The target was a Gfo/Idh/MocA-like oxidoreductase N-terminal domain-containing protein from the Terrabacteria group.

Target sequence: MRVLQIGGGSMGTRRMRDLHGRAGVEVRLLDEREDRRARAQERFGVLGFAEPEAAWAWDPHVVVVSTPPDRHADLVRTALETGRHVFSEADIWPVDPVEVQVAQDRAGVVMAPSATLLFHPVVREVSRVVEQELGRVHAFGYVLSVDERSWHPGEGAEYYARHRSTAPAREMVAFELIALHGVFGPFSSVSGRVDRRGSLELDAEDTYSLQLLTRDGVTGQLTVLMASPQVARRGWVAGDDGFVAFDLLAGSVERRLPARGIEDERVIADWADALEGVYDEEISTFLAAVEGHAAWPFDASASANVCATLAAAELSMLSGRHEPVRPGMRPAPVPDAYAAT

Starting minibinder sequence: MSKKKLIPITNVSLNFMFAIQSGGASSAKNVIMNYLKENDPEKYEEVKDAIYEIDDELDLMEAFLKIMFEAAKDDPEALEAVKKFQDLFRRLYL

A model of the two together, with the target as the first chain:
């Protein structure tokens, strides 16, 4: 199996680490930077291409796209149109799932949007508890907080306005929505507040406060706070038969199941072991899907639903309404919601 | 030694991981520079130009780890946490 790794940055290096040395897998890198190609050869024995034409002429069976997000759609389309399996790092502008379905029906190819958090052992345990132990689920809450202020202290507002389409807050919201989609299924509507809360001269959003409704009628909240002195990634779920609290950074799950007499807290994995294993398991599952031995758990329709949810949330800020998540909704390059505040 | 260094070092290390994943080398540089500015201003003035010249994310990870080892050297629990971060970064990237 010939695997073309496109992009040799930090994510691409991680993918090559997990891909190289697998039986029956040959990996080569496409990256224009000679230093990245040299490093890939030195560390992994991975040969490199500087130019796309040579890379495609090698005739890869599988393409792994780890470029900046603005290149994802074109590379995914090229792989699909030429009958190749493709894995793409997460972004907020996925290829149309109808277009993906046409390519899959024609050529039997797998298109796998990255969904790393679905392989997190805490997310898996929460999914099991939600499915098997809580009865009918009513509500959830989930928070991600980071300290983005330390990321950009010297940049002016004009620089940020020029690059707002790639602002980390929107991508963070999408990543957390992937986990929630995995646990609760697709979203049907959202109301949201998108705000600037920092004292910095930034013209970028630092807070997303979302009220979500899933297709199955589960209601919940997602908070993404970019300007927090405390890093956190944790939540809770409540159902008829119990309550679960969880923390992805602590690697812990706490359950209260009164009818079963259970009140416990378990460390499922420490944060380092969890982070190490999730990327390898994600790639293993993708390769199993390519070989027809598994289904990819986060398909193009799921990815489109997550991104449409972000778009609907940003629309909700402007309309003041709880907005439906509609097929084909896409986040704008610079959201009109930014202009309303 | 107390756990006072463990929580701040863990927080900045996790924040560095989020920054490099979302904002690349530019965000990673700023995390390093802001940490030094707040916690070791003399070191900041000494190394700021050298760190700004680094354009490779993996080299910034190594620079960050070096700074975290120095910050944690007198707190055994913080030092153990930095060793876990180093091992994680090396297994994932190096």
């Amino acid at each position: 199996m010939r695997v073309l790794q496109i992009g040799g940055g930090s994510m691409g290096t991680r993918r090559m680490r997990d891909l190289h040395g697998r039986a029956g897998v040959e990996v080569r890198l496409l990256d224009e930077r000679e230093d990245r190609r040299a490093r890939a050869q030195e560390r992994f024995g991975v040969l490199g291409f500087a130019e796309p034409e040579a890379a495609w002429a090698w005739d890869p069976h599988v393409v792994v796209v780890s470029t900046p997000p603005d290149r994802h759609a074109d590379l995914v389309r090229t792989a699909l149109e030429t009958g190749r399996h493709v894995f793409s790092e997460a972004d907020i502008w996925p290829v149309d799932p109808v277009e993906v379905q046409v390519a899959q029906d024609r050529a039997g190819v797998v298109m796998a949007p990255s969904a790393t958090l679905l392989f997190h052992p805490v997310v898996r345990e929460v999914s099991r508890v939600v499915e098997q132990e809580l009865g009918r689920v009513h509500a959830f809450g989930y928070v991600l907080s980071v300290d983005e202020r330390s990321w950009h202290p010297g940049e002016g507002a004009e620089y940020y306005a020029r690059h707002r389409s790639t602002a980390p807050a929107r991508e963070m919201v999408a990543f957390e929505l992937i986990a929630l989609h995995g646990v609760f299924g697709p979203f049907s509507s959202v109301s949201g507040r998108v705000d600037r809360r920092g004292s910095l001269e930034l013209d970028a959003e630092d807070t997303y406060s979302l009220q979500l409704l899933t297709r199955d009628g589960v209601t919940g909240q997602l908070t993404v706070l970019m300007a927090s002195p405390q890093v956190a990634r944790r939540g809770w779920v409540a159902g008829d038969d119990g309550f679960v609290a969880f923390d992805l950074l602590a690697g812990s799950v706490e359950r209260r199941l009164p009818a079963r007499g259970i009140e416990d807290e378990r460390v499922i994995a420490d944060w380092a072991d969890a982070l190490e294993g999730v990327y390898d398991e994600e790639i293993s599952t993708f390769l199993a899907a390519v070989e027809g031995h598994a289904a990819w758990p986060f398909d193009a329709s799921a990815s489109a639903n997550v991104c449409a949810t972000l778009a609907a949330a940003e629309l909700s800020m402007l309309s003041g309404r709880h907005e439906p998540v509609r097929p084909g909704m896409r986040p704008a390059p610079v959201p009109d919601a930014y202009a309303a505040t | 030694m107390s756990k006072k260094k463990l929580i701040p070092i863990t927080n900045v290390s996790l924040n560095f991981m989020f920054a490099i994943q979302s904002g690349g080398a530019s965000s990673a540089k700023n995390v390093i520079m802001n940490y030094l500015k707040e916690n070791d201003p003399e070191k900041y003035e000494e190394v700021k130009d050298a760190i700004y010249e680094i354009d490779d994310e993996l080299d910034l990870m190594e620079a960050f780890l070096k700074i975290m080892f120095e910050a944690a050297k007198d707190d055994p629990e913080a030092l153990e946490a930095v060793k876990k971060f180093q091992d994680l970064f090396r297994r994932l990237y190096l």

Every structure and binding effect described here was a computational prediction, not a measurement.

Round 1 introduced N11M/Y93E into the starting binder. Its Asn11, in helix 1, had hydrogen-bonded to the target's Gln230 and the backbone of Val231, while its Tyr93, in helix 5, had lain against target Ser10 and Arg14 and hydrogen-bonded to the latter. Judged against the starting design, the variant's predicted hold on the target was looser, and the swaps were dropped. No reliable bound structure emerged. Methionine cannot reproduce an amide's hydrogen bonding, and glutamate lacks a ring to lay against arginine, so either swap could have been responsible.

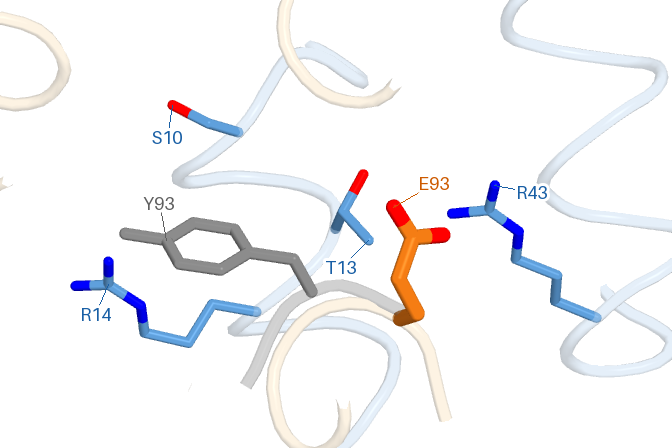
Y93E, with the variant overlaid on the earlier design's pose, near target Ser10, Thr13, Arg14 and Arg43 (old side chain gray, new side chain orange, target residues blue). Dashes in these pictures mark polar contacts in a single prediction; the discussion ignores those that don't recur across predictions.

Round 2 made the swaps M17L/F18Y/K84I. Binder Met17 had touched target Leu275, and binder Lys84 had formed a salt bridge with target Asp270. The binder's Phe18 had sat in a largely nonpolar pocket lined by the target's Leu144, Val146, Trp151, Met172, Val231 and Arg233. Compared with the working design, still the starting sequence, the combination was predicted to reduce affinity and was not kept. The variant could not be placed on the target with confidence. Burying a tyrosine hydroxyl in that pocket may have been costly, although its effect was not separated from the others.

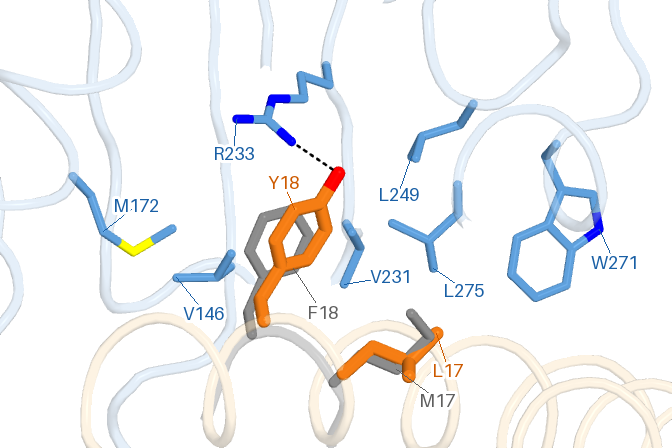
F18Y and M17L, with target Val146, Met172, Val231, Arg233, Leu249, Trp271 and Leu275.

Round 3 tested L14F alone, at a helix 1 position where the binder's leucine had rested against target Val231. With L14F, the modelled association seemed to improve, and the variant became the working design. The new ring reached target Leu249 and Trp271. Elsewhere, binder Val31 gained contact with target Ser150, and binder Leu92 lost contact with target Tyr279. The larger aromatic side chain probably filled hydrophobic space that leucine had left open.

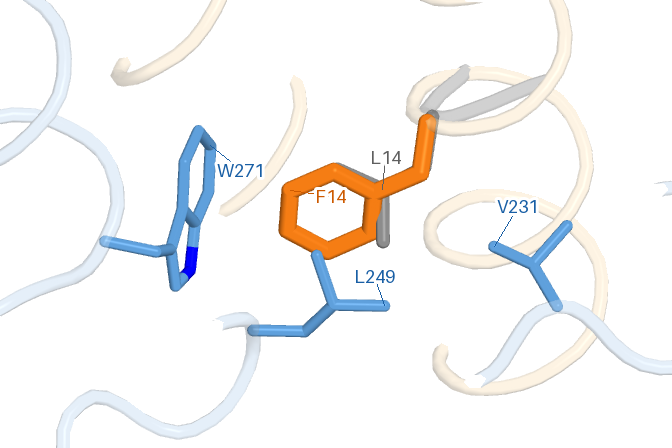
L14F, with target Val231, Leu249 and Trp271.

Round 4 examined N15D. The binder's Asn15 had hydrogen-bonded to the target's Ser150, Trp151 and Asp147 backbone, and had lain against Asp147 and Val231. The variant's computed hold on the target was far looser than that of the working design, which was retained. No dependable pose was found. Aspartate has nearly the shape of asparagine, but its side chain cannot donate a hydrogen bond, and here it would have put a negative charge beside target Asp147. Those differences plausibly explained the loss.

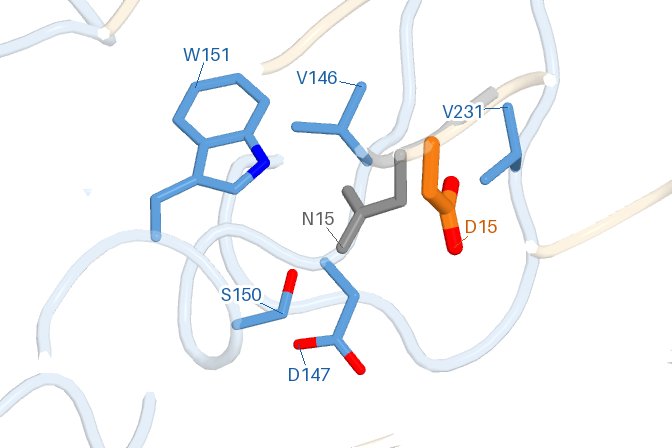
N15D, with target Val146, Asp147, Ser150, Trp151 and Val231.

Round 5 paired two swaps, N11I/R91E. In the working design, binder Asn11 had hydrogen-bonded to target Gln230 and the backbones of Pro229 and Val231, and binder Arg91, in helix 5, had formed a salt bridge with target Glu276. The pair was predicted to reduce affinity sharply and was discarded. The binding geometry was left uncertain. Isoleucine offered no side-chain hydrogen bonds, and the charge reversal would have set one glutamate against another, so both swaps were credible causes.

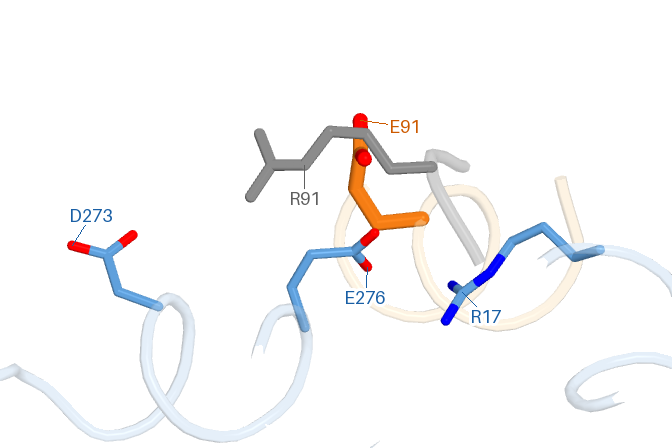
R91E, with target Arg17, Asp273 and Glu276.

Round 6 tried K84M in helix 5, where the binder's lysine had paired with target Asp270 and leaned on Trp271. With K84M, the predicted association seemed to hold at about the same level, and the working design kept its lysine. Met84 preserved the Trp271 contact without the salt bridge. Among other shifts, binder Arg91 gained a salt bridge to target Asp273, while binder Asp55 lost one to target Arg33. The charge at position 84 thus appeared dispensable, at least when a flexible, unbranched side chain remained.

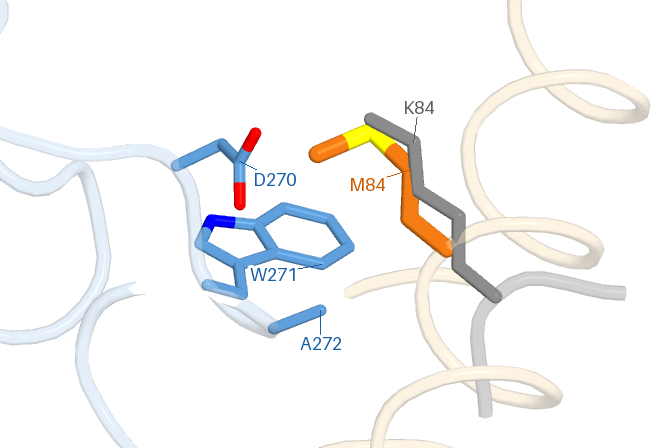
K84M, with target Asp270, Trp271 and Ala272.

Round 7 applied N11W/R91G, replacing the binder asparagine that had bonded to the target's Pro229–Val231 loop and the binder arginine that had paired with target Glu276. Against the working design, the predicted hold was much looser, and neither swap was adopted. The modelling settled on no trustworthy complex. Tryptophan may have been too bulky for the asparagine's site, while glycine removed the charged side chain and could have destabilized helix 5. Their separate costs remained unknown.

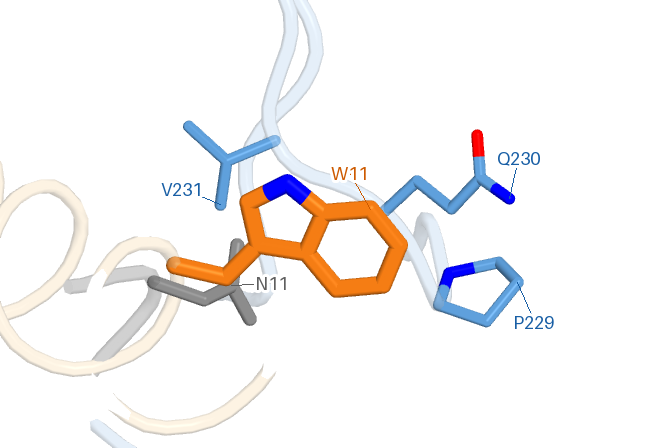
N11W, with target Pro229, Gln230 and Val231.

Round 8 combined I20V/S27A. Binder Ile20, in helix 1, had made no consistent contact with the target, and binder Ser27, in helix 2, had lain against target Trp151. Compared with the working design, I20V/S27A was predicted to enhance affinity, and both swaps were carried forward. Val20 only grazed target Ser10, and Ala27 kept the Trp151 contact. Alanine may have suited the indole surface and the helix better than serine did, but the nearly unchanged contacts did not identify a cause.

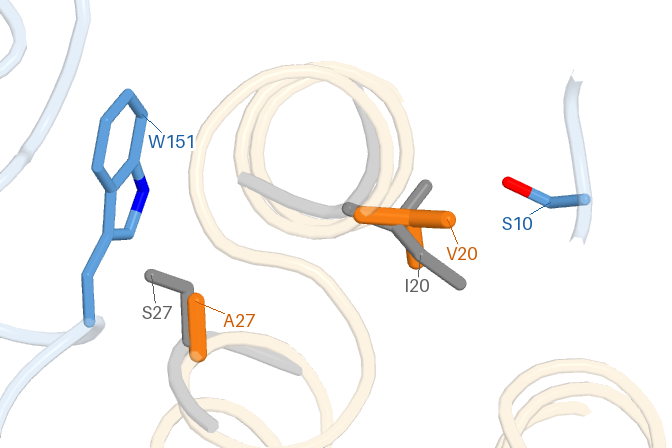
S27A and I20V, with target Ser10 and Trp151.

Round 9 tested M33L, at a helix 2 position where the binder's methionine had not steadily touched the target. With this swap, the computed association seemed to improve, and Leu33 entered the working design. The leucine also stayed clear of the target, so the contacts offered no explanation. An effect on the binder's own packing was possible.

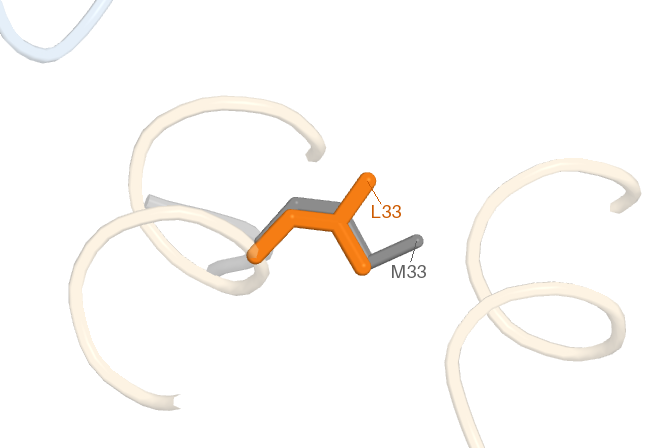
M33L, with no target residue near enough to be drawn.

Round 10 introduced M17L/F18L/V31I. Binder Met17 had touched target Leu275, and binder Phe18 had filled the pocket around target Val146 and Met172. Binder Val31 had contacted target Ser150 and Trp151, with a backbone-to-backbone hydrogen bond to Ser150. The variant's modelled hold was far looser than the working design's, and the swaps were set aside. Leu17 only brushed target Trp271 and Leu275, Leu18 scarcely reached Val146, and Ile31 retained only the Trp151 contact. The binder's Asn11 and Asn15 also lost hydrogen bonds, although its Gln21 gained one to target Tyr279. An underfilled pocket at position 18 was a likely contributor, but that swap was not tested alone.

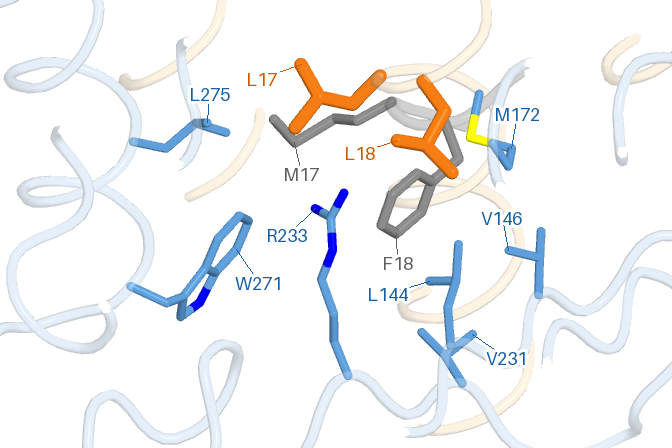
F18L and M17L, with target Leu144, Val146, Met172, Val231, Arg233, Trp271 and Leu275.

Round 11 changed neighbouring helix 1 residues with Q21N/S22V. Binder Gln21 had made only glancing contact with target Phe175, and binder Ser22 had rested on target Trp151. The pair was predicted to enhance affinity over the working design and was incorporated. Asn21 hydrogen-bonded to target Arg14, and Val22 contacted target Pro168 and Met172 as well as Trp151. Some contacts disappeared, including a salt bridge from binder Asp59 to target Arg39. The new hydrogen bond, the fuller nonpolar packing or both may have outweighed those losses.

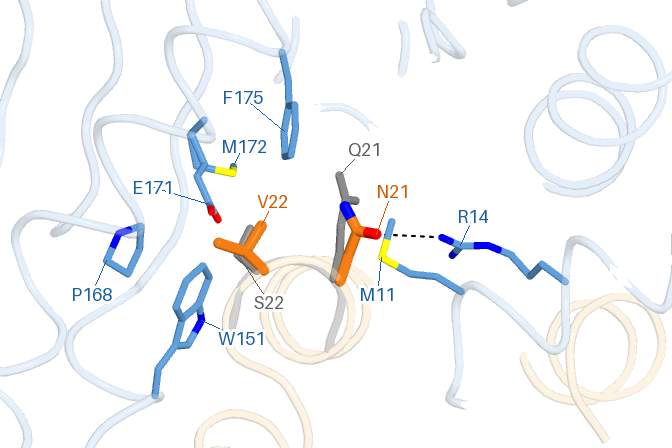
S22V and Q21N, with target Met11, Arg14, Trp151, Pro168, Glu171, Met172 and Phe175.

Round 12 tested F14A/N34Q/M61L. Binder Phe14 had contacted target Val231, Leu249 and Trp271, binder Asn34 had hydrogen-bonded to the backbones of target Ser150 and His152, and binder Met61 had just reached target Ser10. With these swaps, the predicted association seemed to deteriorate, and the working design stood. Ala14 touched only Val231, Gln34 lay against Ser150 without the hydrogen bonds, and Leu61 made no lasting target contact. Losing the ring at position 14 was consistent with round 3, though the longer amide at position 34 could also have contributed.

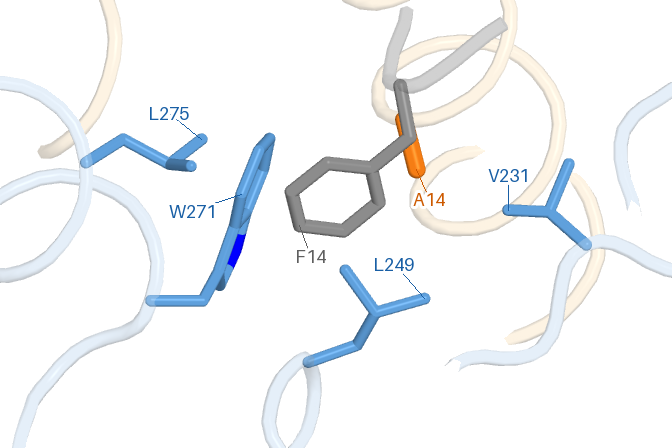
F14A, with target Val231, Leu249, Trp271 and Leu275.

Round 13 made the swaps L58E/K84F/R90W. Binder Leu58, in helix 4, had packed against target Ser10, Thr13 and Arg39. Binder Lys84 had engaged target Asp270 and Trp271, whereas binder Arg90 had no stable target partner. Judged against the working design, the variant's computed hold was looser, and it was not taken further. Glu58 exchanged the leucine's packing for a salt bridge to target Arg43, Phe84 lay against target Trp271 and Ala272, and Trp90 remained unengaged. Binder Phe14 lost contact with Trp271, and binder Glu57 lost its hydrogen bond to the Ser10 backbone. Since K84M had been tolerated, the lost lysine charge seemed a less likely cause than crowding around Trp271 or the loss of Leu58.

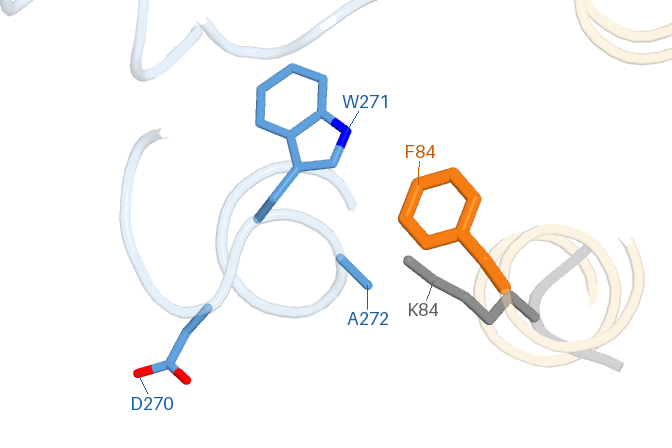
K84F, with target Asp270, Trp271 and Ala272.

Round 14 combined S13G/S26E/A81V. Binder Ser13 and Ala81 had made no persistent target contacts, and binder Ser26 had lightly touched target Trp151. Compared with the working design, the combination was predicted to enhance affinity, and all three swaps were kept. Gly13 and Val81 still did not engage the target, and Glu26 only skimmed Trp151, although binder Met17 now packed against target Leu275. These small changes did not clearly account for the gain.

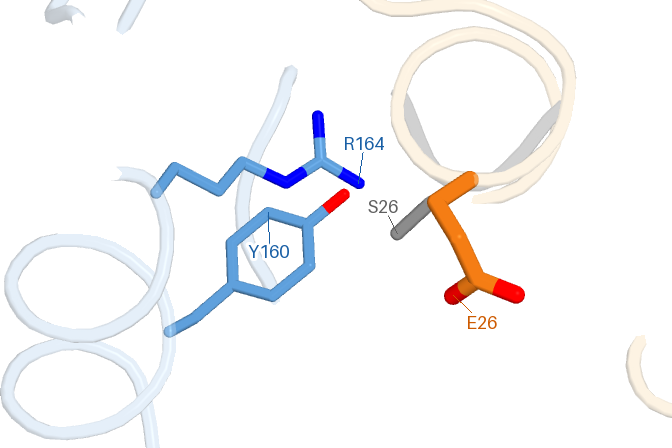
S26E, with target Tyr160 and Arg164.

The best design overall carried S13G/L14F/I20V/Q21N/S22V/S26E/S27A/M33L/A81V. It was predicted to bind far better than the starting binder, with a confidently modelled interface.

Final sequence: MSKKKLIPITNVGFNFMFAVNVGGAEAAKNVILNYLKENDPEKYEEVKDAIYEIDDELDLMEAFLKIMFEAAKDDPEALEVVKKFQDLFRRLYL

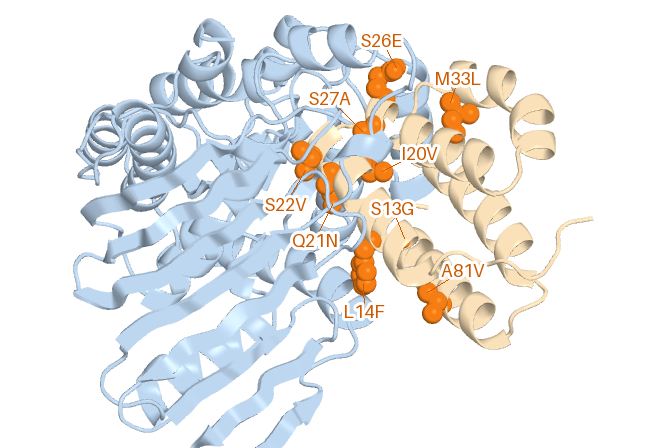
The whole final complex, with the target in pale blue, the binder in pale orange and the side chains that differ from the start as orange spheres.

Overall, the predictions favored a binder whose helix 1 combined aromatic packing with well-placed amides. The clearest evidence, from single swaps, was for phenylalanine at binder position 14, against target Leu249 and Trp271, and asparagine rather than an acid at position 15, beside target Asp147. Combined swaps also supported keeping binder Phe18 in the pocket around target Val146 and Met172, together with neighbouring Met17, and binder Asn11 against the target's Pro229–Val231 loop. Around target Trp151, the favored binder residues were small and nonpolar (Val22, Ala27 and Val31), with Asn30 and Asn34 bonding to the nearby target backbone and Asn21 reaching target Arg14.

Beyond that region, the favored designs kept binder Leu58 and Tyr93 near target Ser10, acidic Asp55 and Asp56 facing target Arg33, Arg36 and Arg39, and binder Arg91 facing target Asp273 and Glu276. Binder position 84 accepted either lysine or methionine. On evidence from combined swaps only, the predictions argued against hydrophobic replacements for binder Asn11, tyrosine or leucine at position 18, alanine at position 14, and removal or reversal of the charge at position 91.